Interviewer: How does an antibody grip a site that mixes arginines with acidic side chains, beside exposed backbone and hydrophobic patches? Our target is a winged helix-turn-helix domain-containing protein from Gammaproteobacteria.

Its sequence is: ITLPRAAYEMLVAFVTNPGEILSRERLLRMLSARRVDNPDLRTVDVLIRRLRHKLRADLLVTQHGEGYFLAADVY

The starting Fv is: VH: QVQLVQSGAEVKKPGSSVKVSCKASGGTLRGYSVSWVRQAPGQGLEWMGGIAVIASRTNYAQKFQGRVTITADESSAYMELSSLRSEDTAVYYCATVPIDTDAEAFDYWGQGTLVTVSS VL: DIQMTQSPSTLSASVGDRVTITCRASQNVYDILAWYQQKPGKAPNLLIYKADDLYTGVPSRFSGSGSGTEFTLTISSLQPDDLATYYCQQGYRGTTFGQGTKVEVK

Designer: Each charge has to suit several neighbors at once. All structures and binding effects here are inferred by computation, not observed. HC and LC mark the antibody's heavy and light chain residues, numbered sequentially along each chain; unmarked residues are the target's.

Interviewer: The first candidate has lysine in place of HC Asn59, in CDR-H2, and serine in place of LC Gly94, in CDR-L3. What happens?

Designer: The pair is computed to be unfavorable. HC Asn59 originally hydrogen-bonds to Gln63, Glu66 and the His64 backbone, while LC Gly94 bonds backbone to backbone with Gly65. The candidate cannot be placed reliably, so its contacts are unknown.

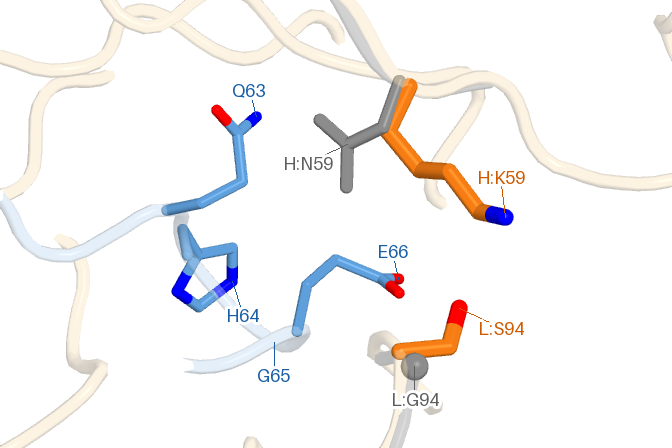
Lysine in place of HC Asn59 and serine in place of LC Gly94 near Gln63 through Glu66, with old side chains gray, new ones orange and target residues blue. Only one of the repeated predictions is pictured each time, with dashes for its possible hydrogen bonds; the discussion ignores those that don't recur across predictions.

Interviewer: And glutamate in place of HC Asp102, in CDR-H3, with serine in place of LC Tyr30, in CDR-L1?

Designer: This is computed to be favorable and becomes the parent sequence. Glutamate keeps the Arg49 salt bridge, adds one to Arg52 and lies against Ile48 and Tyr68. Its extra methylene probably also eases repulsion from Asp45. Serine touches Leu41, as tyrosine does. Neither replacement is isolated, so credit stays with the pair.

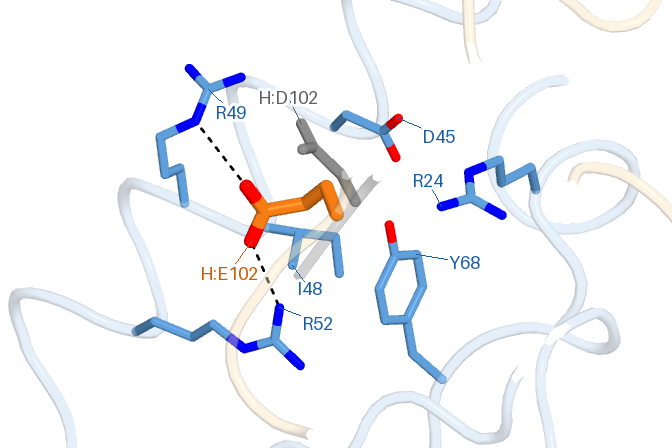
Glutamate in place of HC Asp102, with Asp45, Ile48, Arg49, Arg52 and Tyr68.

Interviewer: Within CDR-H3, what about glutamate in place of HC Asp100 and tyrosine in place of HC Glu104?

Designer: Together they are computed to be strongly unfavorable, with no dependable bound structure. HC Asp100 only grazes the target, but HC Glu104 pairs with Arg24 and hydrogen-bonds to His64 and the Gly65 backbone. Losing that carboxylate is a plausible cause.

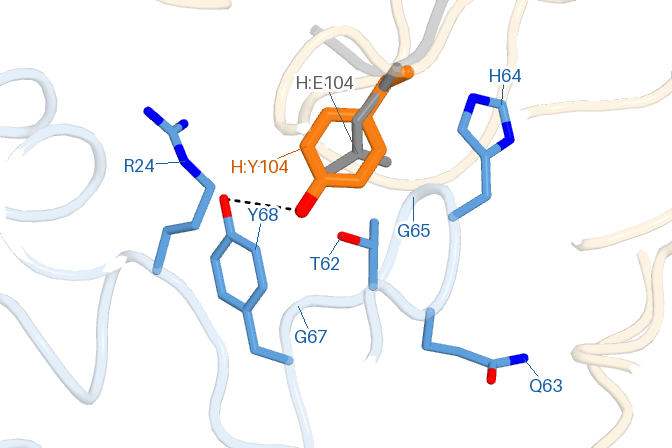
Tyrosine in place of HC Glu104, near Arg24, His64 and Gly65.

Interviewer: Suppose glutamate in place of HC Asn59 accompanies serine in place of LC Gly94?

Designer: That is computed to be unfavorable. Serine preserves the Gly65 backbone bond, but glutamate loses asparagine's hydrogen bonds and brings negative charge beside Glu66, which likely repels it.

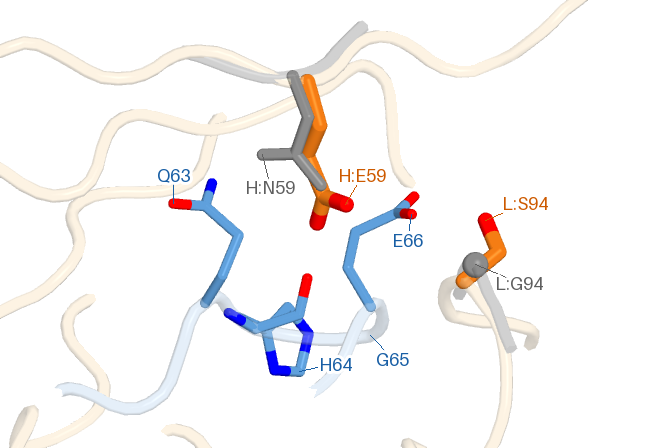
Glutamate in place of HC Asn59 and serine in place of LC Gly94, beside Gln63 through Glu66.

Interviewer: How does phenylalanine in place of LC Tyr92, in CDR-L3, fare?

Designer: It is computed to be favorable and is carried forward. The ring still rests against Arg24, Glu25 and Leu41, while a hydrogen bond to Glu25 disappears. The hydroxyl may not repay the cost of shedding water, though contacts alone do not explain the gain.

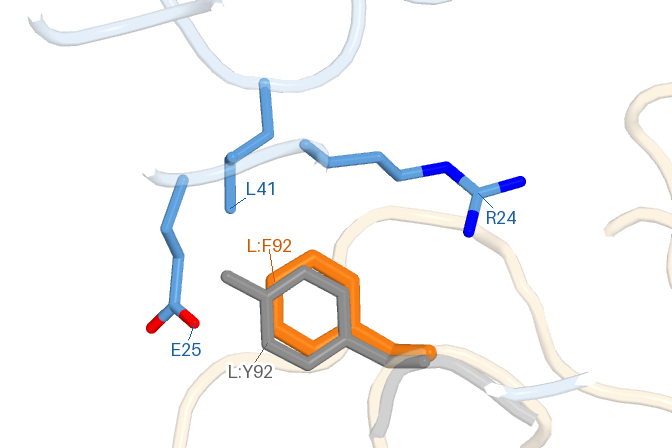
Phenylalanine in place of LC Tyr92, with Arg24, Glu25 and Leu41.

Interviewer: What about glutamine in place of HC Ser33, in CDR-H1, plus glutamate in place of HC Asp100?

Designer: The combination is computed to be unfavorable. Where serine makes only glancing contact, glutamine hydrogen-bonds to Gln63 and the His64 backbone. Glutamate keeps contact with Ala57 but approaches Asp58, and that repulsion may outweigh the new bonds.

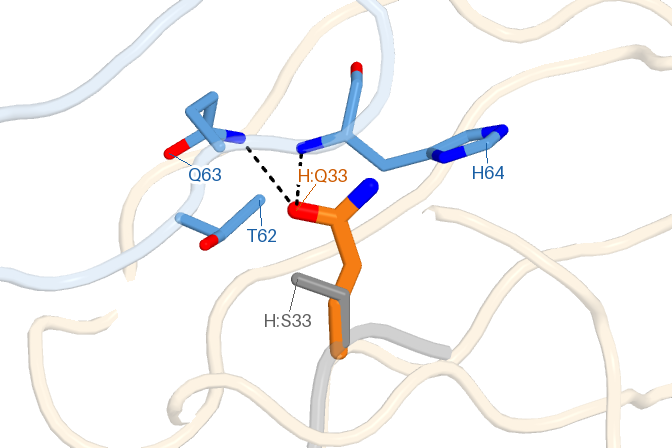
Glutamine in place of HC Ser33, near Thr62, Gln63 and His64.

Interviewer: And glutamine in place of HC Asp100 with proline in place of HC Glu102?

Designer: This candidate is computed to be markedly unfavorable. Glutamine gains a bond to the Ala57 backbone, but proline forfeits the Arg49 and Arg52 salt bridges and the packing against Ile48 and Tyr68. Those losses probably dominate.

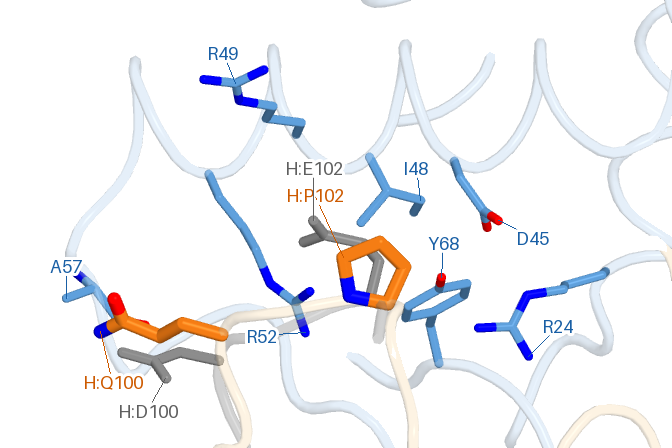
Glutamine in place of HC Asp100 and proline in place of HC Glu102, with Arg49, Arg52 and Ala57.

Interviewer: What does asparagine in place of HC Asp100 do alone?

Designer: It is computed to be about neutral, so the parent sequence stands. Packing against Ala57 gives way to faint contact with Ala57 and Arg52, suggesting that this charge contributes little.

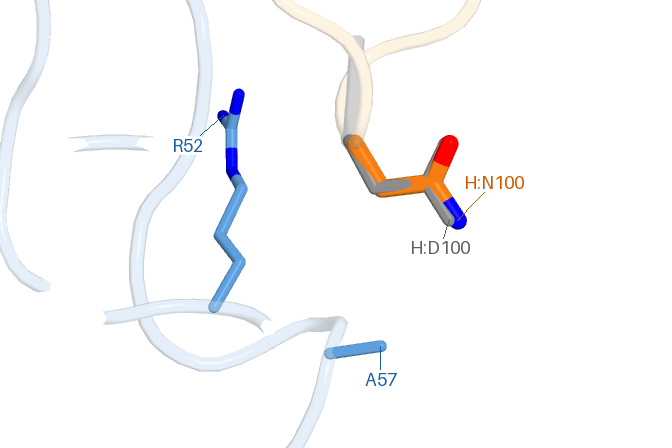
Asparagine in place of HC Asp100, beside Arg52 and Ala57.

Interviewer: How about serine in place of LC Asn28, in CDR-L1, and tyrosine in place of LC Arg93, in CDR-L3?

Designer: These are computed to be unfavorable together. Serine loses only a marginal touch on Leu41. Tyrosine merely brushes Gly65 and gives up arginine's salt bridge to Glu25, likely the greater cost.

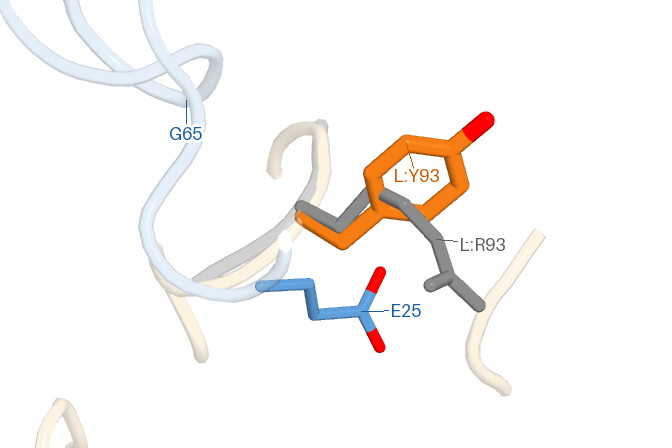
Tyrosine in place of LC Arg93, with Glu25 and Gly65.

Interviewer: And arginine in place of HC Ser33 with aspartate in place of HC Asn59?

Designer: The result is computed to be strongly unfavorable, and no trustworthy placement emerges. Arginine might crowd His64 and aspartate might repel Glu66, but both ideas rest on the parent's geometry.

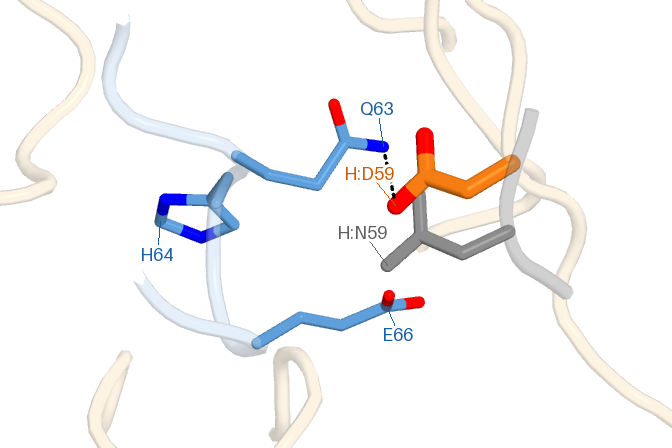
Aspartate in place of HC Asn59, near Gln63, His64 and Glu66.

Interviewer: What follows from aspartate in place of HC Glu104?

Designer: It is computed to be highly unfavorable. The Arg24 salt bridge and Gly65 bond survive, but the His64 hydrogen bond and Thr62 packing vanish, and HC Ile54 leaves Val61. Reach apparently matters as well as charge.

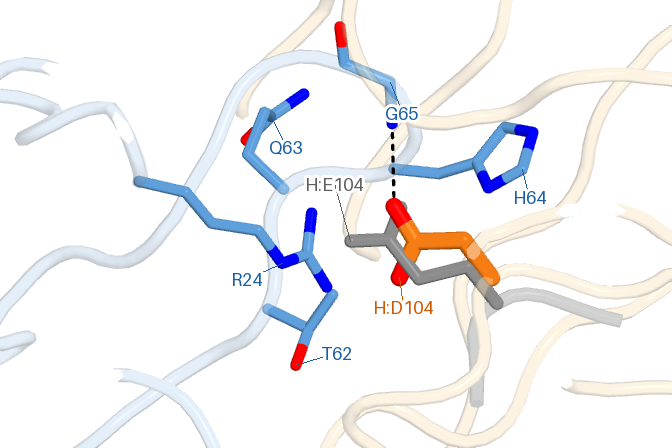
Aspartate in place of HC Glu104, with Arg24, Thr62, His64 and Gly65.

Interviewer: And threonine in place of HC Ile99, in CDR-H3?

Designer: The effect is computed to be essentially neutral, so isoleucine stays. Both touch Val61 and bond to Arg52 and Thr62 through their backbone, which may explain the tolerance.

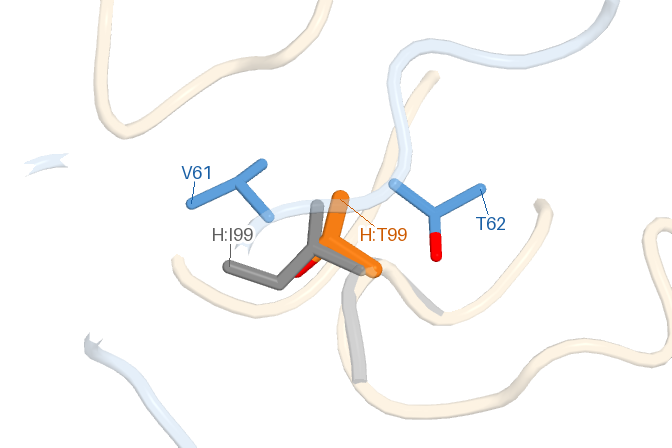
Threonine in place of HC Ile99, beside Val61 and Thr62.

Interviewer: What about leucine in place of LC Gly94?

Designer: Leucine is computed to be favorable and joins the parent sequence. The Gly65 backbone bond persists, while HC Trp47 loses contact with His64 and HC Asn59 loses its Gln63 bond. These contacts leave the improvement unexplained.

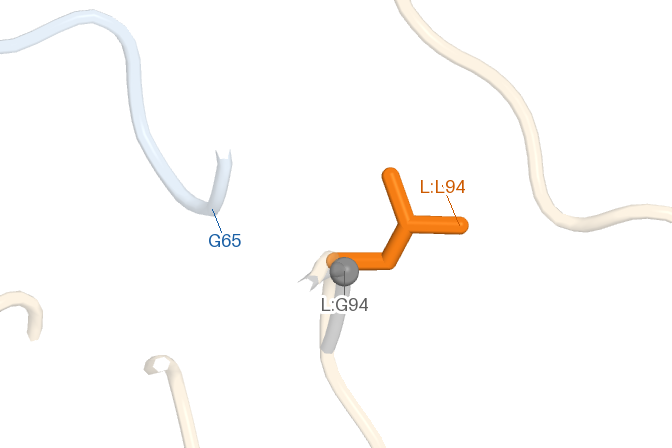
Leucine in place of LC Gly94, with Gly65.

Interviewer: And aspartate in place of LC Ser30?

Designer: That replacement is computed to be strongly unfavorable. Leu41 contact remains, but the new carboxylate sits near Asp45, and LC Asp31 stops packing against Arg42. Repulsion is the likely reason.

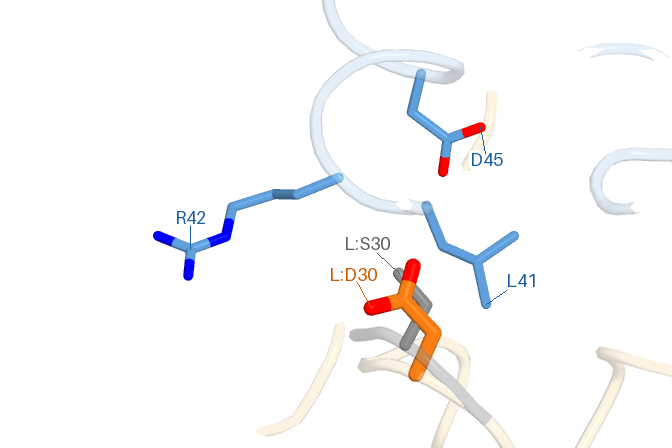
Aspartate in place of LC Ser30, near Leu41, Arg42 and Asp45.

Interviewer: How does threonine in place of HC Ala52, in CDR-H2, fare with threonine in place of HC Ile99?

Designer: The pair is computed to be favorable, and both are kept. Alanine only skims Gln63, whereas HC Thr52 hydrogen-bonds to it and meets Phe69, although HC Arg57 loses its backbone bond to Gln63. HC Thr99 retains isoleucine's contacts and is neutral alone in an earlier parent, so HC Thr52 probably supplies the gain.

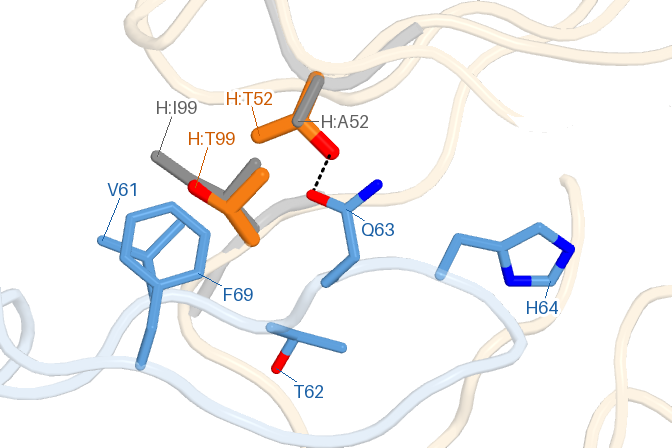
Threonine in place of both HC Ala52 and HC Ile99, with Val61, Thr62, Gln63 and Phe69.

Interviewer: Which design is best overall?

Designer: That last candidate, computed to be far more favorable than the start, with a confidently modelled interface. It carries HC Thr52, HC Thr99, HC Glu102, LC Ser30, LC Phe92 and LC Leu94.

Its sequence is: VH: QVQLVQSGAEVKKPGSSVKVSCKASGGTLRGYSVSWVRQAPGQGLEWMGGITVIASRTNYAQKFQGRVTITADESSAYMELSSLRSEDTAVYYCATVPTDTEAEAFDYWGQGTLVTVSS VL: DIQMTQSPSTLSASVGDRVTITCRASQNVSDILAWYQQKPGKAPNLLIYKADDLYTGVPSRFSGSGSGTEFTLTISSLQPDDLATYYCQQGFRLTTFGQGTKVEVK

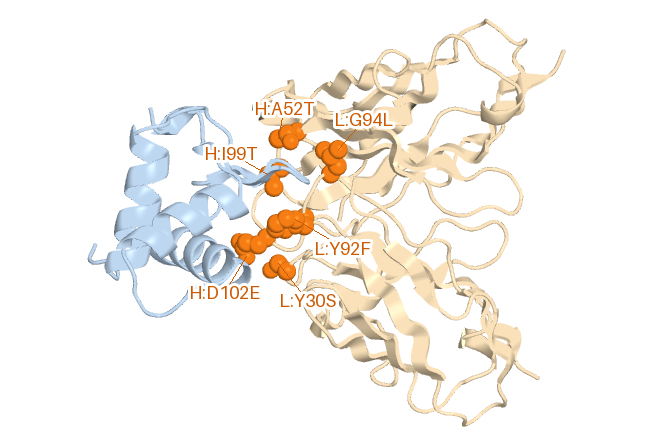
The final complex, with the target pale blue, the binder pale orange and side chains that differ from the start as orange spheres.

Interviewer: So what does this target want from a binder?

Designer: The predictions favor long acidic side chains in CDR-H3: HC Glu102 reaching Arg49 and Arg52, and HC Glu104 reaching Arg24 and His64. They favor neutral hydrogen-bonding residues at HC positions 52 and 59, phenylalanine at LC 92, arginine at LC 93 facing Glu25, and leucine at LC 94. HC 99 bonds through its backbone and accepts isoleucine or threonine. They discourage shortening or removing those glutamates, and adding acids beside Asp45 or Glu66, or possibly Asp58.